Engineer: The target is a Mut7-C RNAse domain-containing protein from Pseudomonadota, possibly just one domain of it.

Target sequence: METKFLCDAMLARLARYLRAGGYDTALADSASADREVLRQAAVEGRWLITADRKIIEHKAARGRVVMLPHGSLDAQAEVLGKHFAMDWTGRAFSRCLLDNAPLSPVSEQAMDRVPLDVRQSGEAVMQCPSCQRIYWQGSHYRRMMGRLRRWQGAEK

Starting minibinder, 88 residues: MILMRLPNGITLQKEFDRDGFVVFYLDDGRERYPLAEFDAENPERVREFERRVIRVIRDYVEAGGTDLRELLKLLYKFANEFMNQEDF

Predicted starting complex, target first:
């Protein structure tokens, strides 16, 4: 069974990268009390990933919680690699960055929204079945993949 | 680059990173708290976020807000919603 994460609200950026790596990653509602975030992680079978020291102070935070440093994504990825056997690239871009849903190949009707040069290239175009966002291998994709590849190299 | 100074020594900053992103963060003199990142080749979106996040912080301070953890929760929510706008 693949590891599932819950990121606290301060880690929305990291959550996008975990999703980009193909990990089932929930993002806590910023309005939720610390107790509710901990309960969500337990109920959904997720490791809570947090940079918030106040969450760690709860007794309910025992077990499936990982504390991350603030700041750099590189440092955060390094800490995750010490706790988990991370595969950042093998399932890259298989999940929606916005809502965590598994991606599907783009529908024929949605193909009209794909730039002509991308359509003609023959590259795979993916779509979120929930929010309908379309993903292809543009500059944003390549920049994110650069980070994922760097983190994958550090795992070995 | 410092974009704004808050009353208690906290700053809003942005920086260009080696991966081609512009990253916005708060800095309290001890820690950096990243809020958002944007493709540096989309300067219009960077400018829009900059303008709006400055306004959110200003409104919080003018309303008498003084708590960093409270401000960060507000800003993380705003930044996540902004980043979720279509940018592909």
């Amino acid at each position: 069974m693949e590891t599932k994460f819950l990121c606290d609200a301060m880690l929305a950026r990291l959550a996008r990268y975990l999703r980009a790596g193909g990990y089932d990653t929930a993002l806590a509602d910023s309005a939720s009390a610390d107790r509710e975030v901990l309960r969500q992680a337990a109920v959904e079978g997720r490791w809570l990933i947090t940079a918030d020291r106040k969450i760690i102070e709860h007794k309910a935070a025992r077990g499936r919680v990982v504390m991350l440093p603030h700041g750099s994504l590189d440092a955060q990825a390094e800490v995750l690699g010490k706790h988990f056997a991370m595969d950042w690239t093998g399932r890259a871009f298989s999940r929606c960055l916005l809502d965590n849903a598994p991606l599907s190949p783009v529908s024929e009707q949605a193909m009209d929204r794909v730039p002509l040069d991308v359509r003609q290239s023959g590259e795979a175009v993916m779509q979120c079945p929930s929010c309908q966002r379309i993903y292809w291998q543009g500059s944003h994709y390549r920049r994110m993949m650069g980070r994922l590849r760097r983190w994958q190299g550090a795992e070995k | 680059m410092i974009l704004m100074r808050l009353p208690n020594g906290i700053t809003l900053q942005k920086e260009f990173d080696r991966d081609g992103f512009v990253v916005f963060y708060l800095d309290d003199g001890r820690e950096r708290y990243p809020l958002a990142e944007f493709d540096a080749e989309n300067p219009e979106r960077v400018r829009e976020f900059e303008r709006r996040v400055i306004r959110v912080i200003r409104d919080y301070v003018e309303a008498g807000g003084t708590d960093l953890r409270e401000l960060l929760k507000l800003l993380y929510k705003f930044a996540n919603e902004f980043m979720n706008q279509e940018d592909f």

What is the site like?

Analyst: It is largely helical and rich in arginine, including the target's R13, R16, R143, R147 and R150. Every structure and every gain, loss or tie described here is a computational estimate, not a measurement.

Engineer: The first trial makes R32→K and D39→L in the binder's fourth strand. R32 has a backbone hydrogen bond with the target's G71, while D39 hydrogen-bonds to S139 and pairs with R143. Does binding go down?

Analyst: No, it is predicted to go up, and this becomes the parent sequence. K32 only grazes H70 and G71, but L39 rests against S139, H140 and R143, and the binder's E41 takes over the bond to S139. Added nonpolar contact may explain the gain, though neither mutation appears alone.

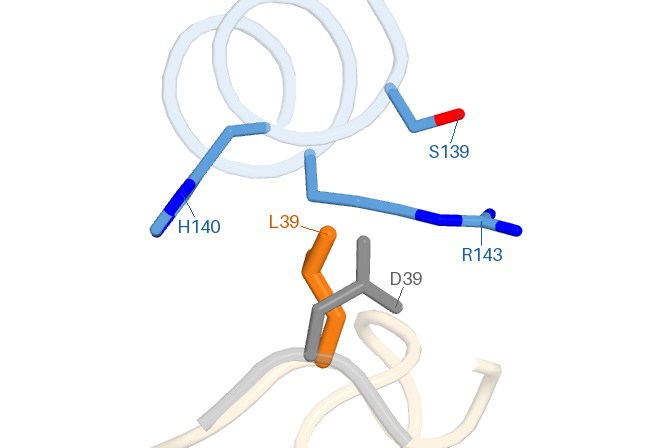
D39→L beside the target's S139, H140 and R143, with the old side chain gray, the new one orange and target residues blue. Dashes in these pictures mark polar contacts in a single prediction; some don't hold up in repeat predictions, and the text doesn't count them.

Engineer: The binder's loop residue D19 forms salt bridges with R147 and R150, and Q85, in the second helix, brushes R133. What happens with D19→A and Q85→W?

Analyst: Predicted binding gets much weaker. W85 is just as peripheral, but A19 loses the bridges, and the binder's R18 parts from the target's D74. Removing a negative charge beside arginines is the likelier cause.

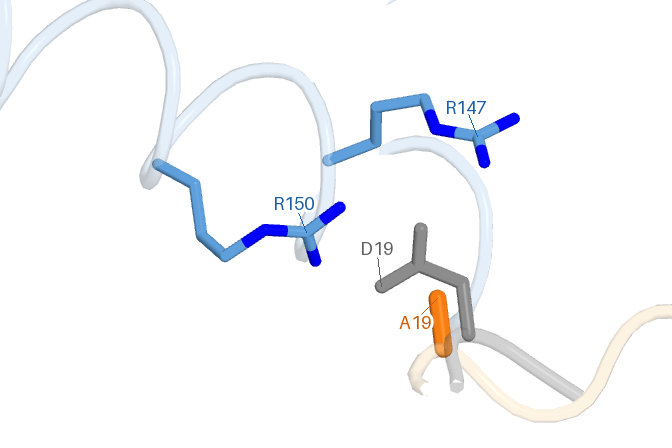
D19→A with the target's R147 and R150.

Engineer: Explain what D19→E, P34→D and L39→Q do. D19 holds those arginines, P34 in the fourth strand lies against G71, and L39 covers S139, H140 and R143.

Analyst: They sharply impair predicted binding. E19 keeps the bridges and D34 pairs with the target's R13, but Q39 retains only H140, and the R18 link to D74 disappears. A new charge pair apparently cannot offset the losses.

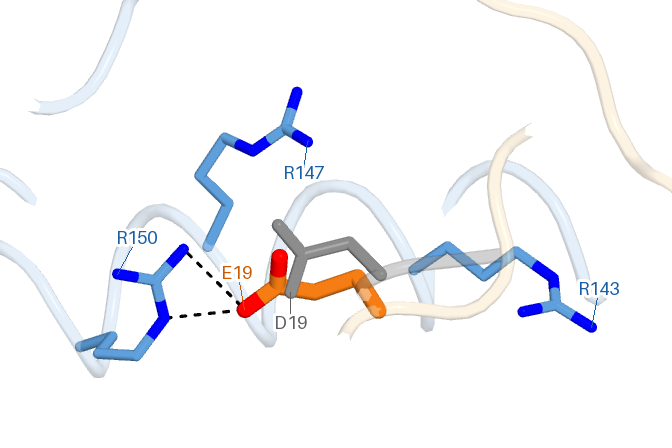
D19→E with the target's R143, R147 and R150.

Engineer: K32 skims H70 and G71, and Y76, in the second helix, sits on the target's A9 and M10. Briefly: K32→R with Y76→F, and binding?

Analyst: No real predicted effect, so the parent sequence stays. R32 remains marginal and F76 still meets M10, suggesting the hydroxyl adds little.

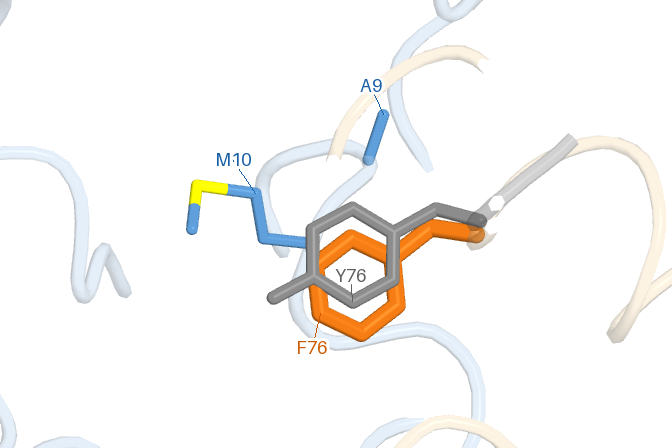
Y76→F with the target's A9 and M10.

Engineer: F21, in the third strand, lies against R143 and R147. R69, in the second helix, pairs with the target's D34 and D52. Are F21→L and R69→K harmful or helpful?

Analyst: Very harmful, by prediction. L21 loses R147, and K69 loses its bridges while staying near the target's positive K54. A flat ring suits arginine, and arginine reaches farther than lysine, so either change could be responsible.

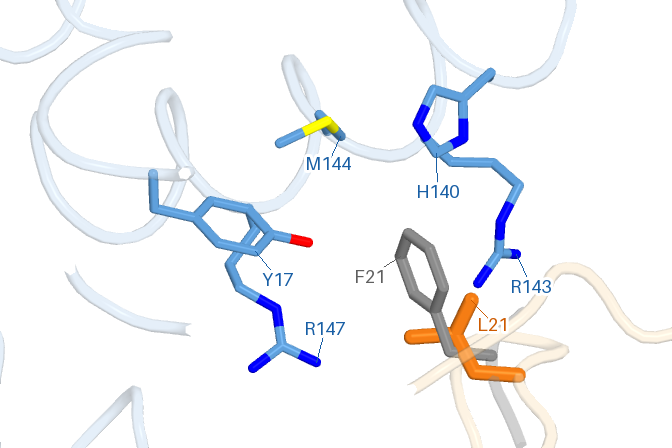
F21→L with the target's Y17, H140, R143, M144 and R147.

Engineer: G20 is just within reach of R143, and Y33 rests on H70. E37, in the fourth strand, bridges R13 and R147 and hydrogen-bonds to the target's Y17. With G20→V, Y33→T and E37→M, is the complex more or less stable?

Analyst: Far less stable in the prediction, with no reliable placement of the binder. There are no new contacts to interpret, though methionine cannot replace the charge of E37.

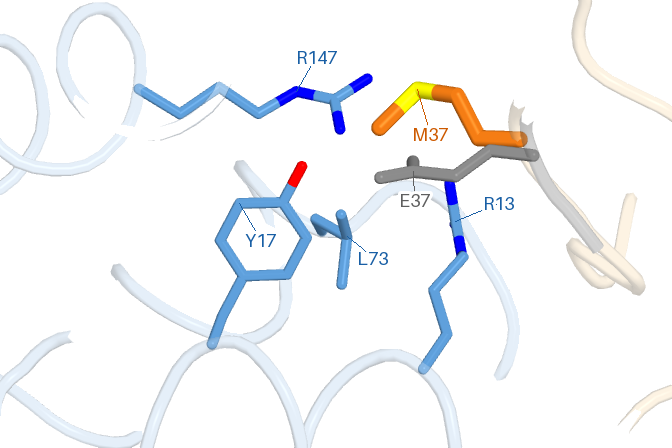
E37→M, overlaid on the parent sequence's pose, with the target's R13, Y17, L73 and R147.

Engineer: D17, in the second strand, pairs with R147, and A36, in the fourth, grazes R13. Does binding drop after D17→N and A36→S?

Analyst: Yes, a steep drop is predicted. S36 stays marginal, while neutral N17 gives up the salt bridge. F21 also loses R147, so the aspartate may help position that arginine.

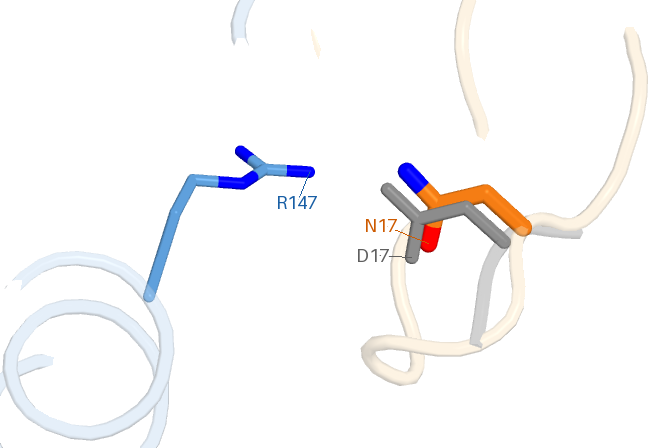
D17→N with the target's R147.

Engineer: What happens with F21→M and E37→W? The ring leans on R143 and R147, and the glutamate links R13, Y17 and R147.

Analyst: Modelled binding gets much weaker. M21 merely brushes R13, and W37 lies against A12 and R13. Neither engages R147, so bulk seems a poor substitute for the original ring and charge.

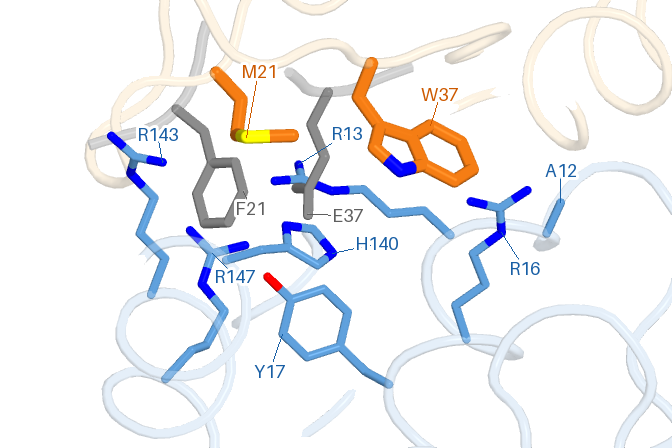
E37→W and F21→M with the target's A12, R13, R16, Y17, H140, R143 and R147.

Engineer: Explain what F21→N and E37→Q do at those same arginine-facing positions.

Analyst: They severely impair predicted binding, and no trustworthy arrangement emerges. Glutamine keeps glutamate's shape without its charge, but the ring goes too, so the effects cannot be separated.

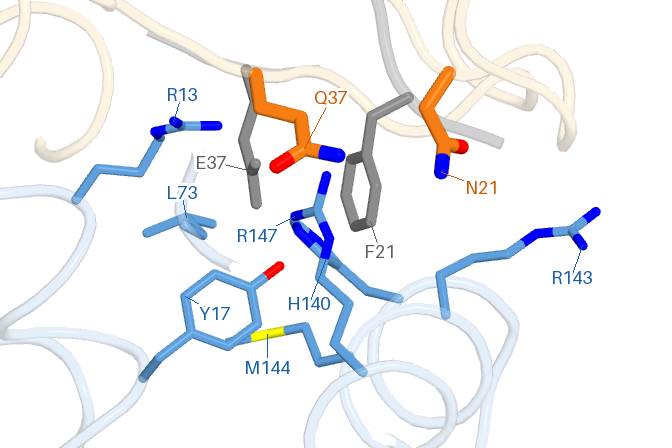
E37→Q and F21→N, overlaid on the parent sequence's pose, with the target's R13, Y17, H140, R143 and R147.

Engineer: D19 bridges R147 and R150, loop residue E31 touches H70, and Y76 covers A9 and M10. Briefly: D19→E, E31→D and Y76→F?

Analyst: They impair predicted binding. E19 and D31 keep their partners, F76 keeps M10, and L39 slips off S139. These small shifts do not clearly explain the decline.

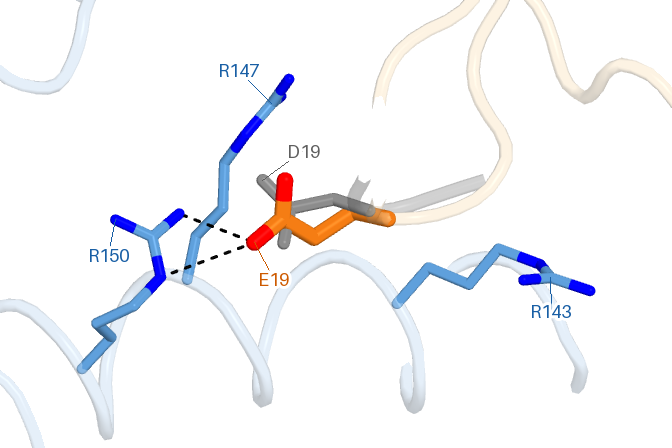
D19→E with the target's R143, R147 and R150.

Engineer: Are F21→V, L39→D and M83→R harmful or helpful? F21 and L39 flank R143, and M83, in the second helix, rests on the target's R16.

Analyst: Strongly harmful, the prediction suggests. V21 and D39 make no lasting contact, R83 puts positive charge beside R16, and D17 and R18 lose their bridges. Lost packing and repulsion probably combine.

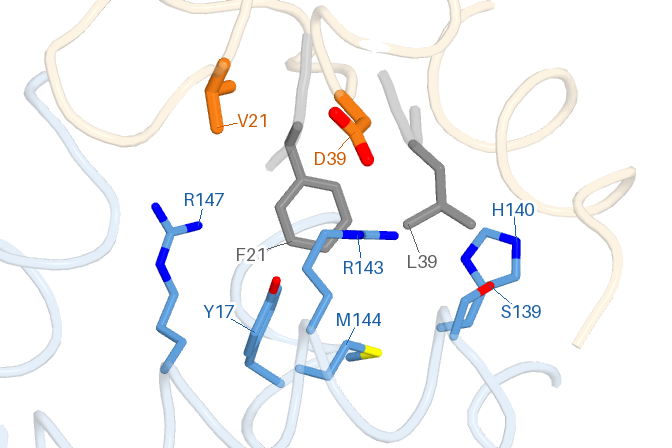
F21→V and L39→D with the target's Y17, S139, H140, R143, M144 and R147.

Engineer: E31 sits against H70, and A36 hardly reaches R13. Would E31→N and A36→T make the complex more or less stable?

Analyst: More stable, as computed, and this is the new parent sequence. N31 keeps H70, T36 hydrogen-bonds to R16, and the binder's F88 gains R16 and L98. Threonine suits a strand and offers a hydroxyl, which may help, though N31 could contribute too.

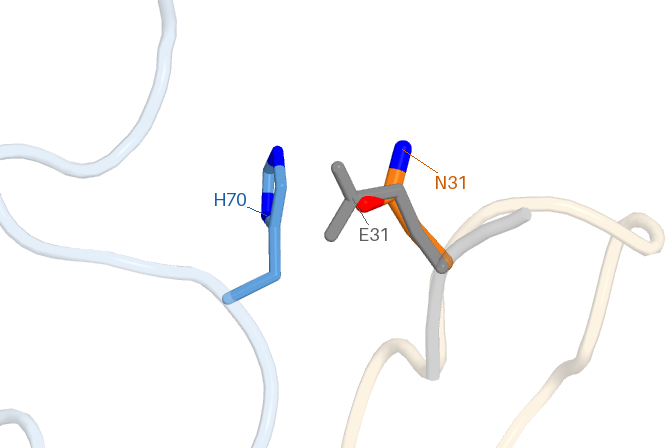
E31→N with the target's H70.

Engineer: L26, in the third strand, has no persistent target contact, and K77, in the second helix, skims S30. Does binding fall with L26→I and K77→R?

Analyst: No, it is predicted to stay about level, and neither is kept. I26 and R77 remain on the sidelines, which probably explains the tolerance.

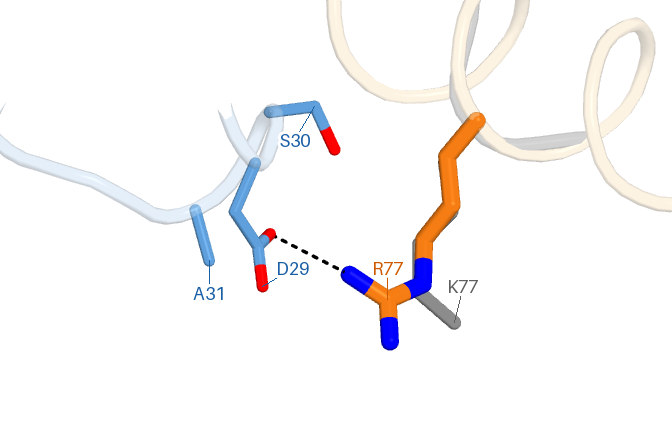
K77→R with the target's D29, S30 and A31.

Engineer: The binder's R18 pairs with D74 but lies near positive R150, and D19 bridges R147 and R150. What happens with R18→E and D19→E?

Analyst: Predicted binding gets weaker. E18 finds no steady partner, and E19 still touches R147 but bridges only R150. Even among arginines, position 18 seems to need a positive charge for D74, although D19→E may share the blame.

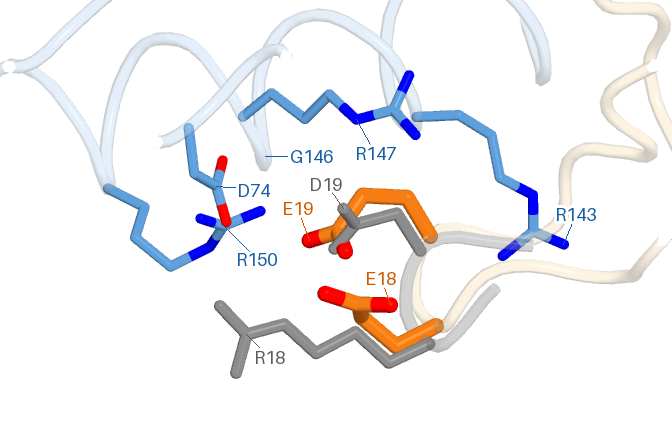
R18→E and D19→E with the target's D74, R143, R147 and R150.

Engineer: Explain what R18→K and K77→R do, starting from the same D74 bridge and faint S30 contact.

Analyst: They leave predicted binding roughly unchanged, so the parent sequence stands. K18 preserves the bridge, suggesting that either positive residue serves. R77 pairs with the target's D29 without evident benefit.

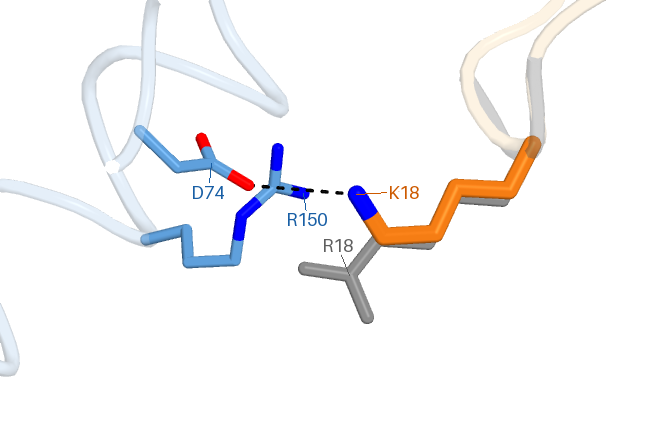
R18→K with the target's D74 and R150.

Engineer: R18 pairs with D74, P34 now touches R13 and G71, and N84, in the second helix, has a backbone hydrogen bond to R133. Briefly: R18→K, P34→V and N84→M?

Analyst: They improve predicted binding and are all kept. K18 and V34 retain their main partners, M84 adds nonpolar contact with L98, and K32 regains the backbone bond to G71. Valine may suit the strand better than proline, but no mutation can be credited alone.

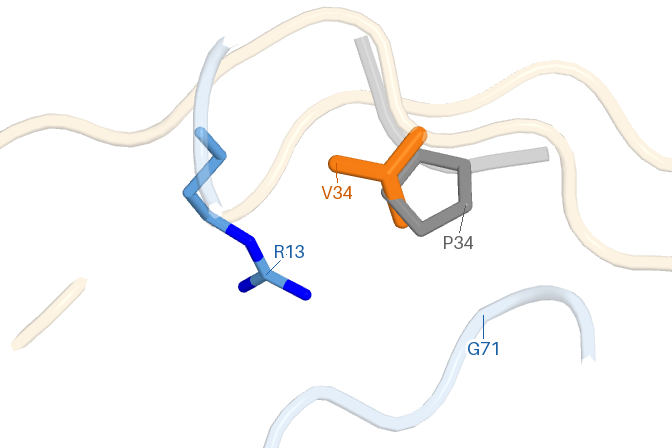
P34→V with the target's R13 and G71.

Engineer: Which design is best overall?

Analyst: That last one, predicted to bind far better than the start, with a confidently modelled interface. It carries R18→K, E31→N, R32→K, P34→V, A36→T, D39→L and N84→M.

Final sequence: MILMRLPNGITLQKEFDKDGFVVFYLDDGRNKYVLTEFLAENPERVREFERRVIRVIRDYVEAGGTDLRELLKLLYKFANEFMMQEDF

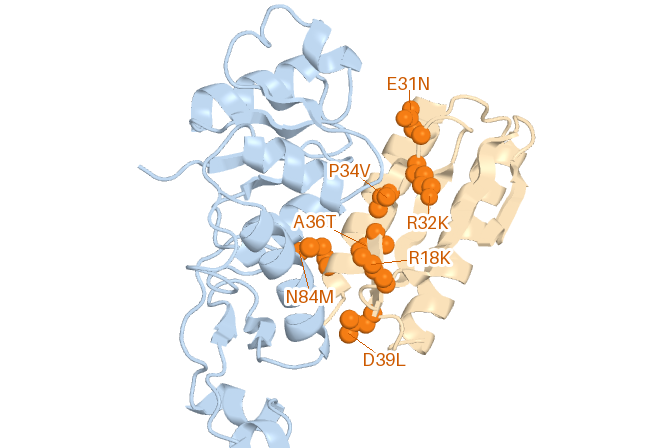
The whole final complex, with the target pale blue, the binder pale orange and side chains that differ from the start as orange spheres.

Engineer: What does this target want from a binder?

Analyst: The predictions favor acidic binder residues D17, D19 and E37 around the target's R13, R147 and R150, with aromatic F21 against R143 and R147. They favor a positive residue at binder position 18 for the target's D74, and arginine at 69 for its D34 and D52. The best design also has nonpolar side chains at 34, 39 and 84, and threonine at 36 facing R16, while 26, 32 and 77 tolerate conservative swaps.

Since the mutations come in groups, individual roles are inferences. Still, the predictions argue against neutralizing those acids, lengthening D19, replacing the F21 ring, making position 18 acidic or putting positive charge beside the target's R16.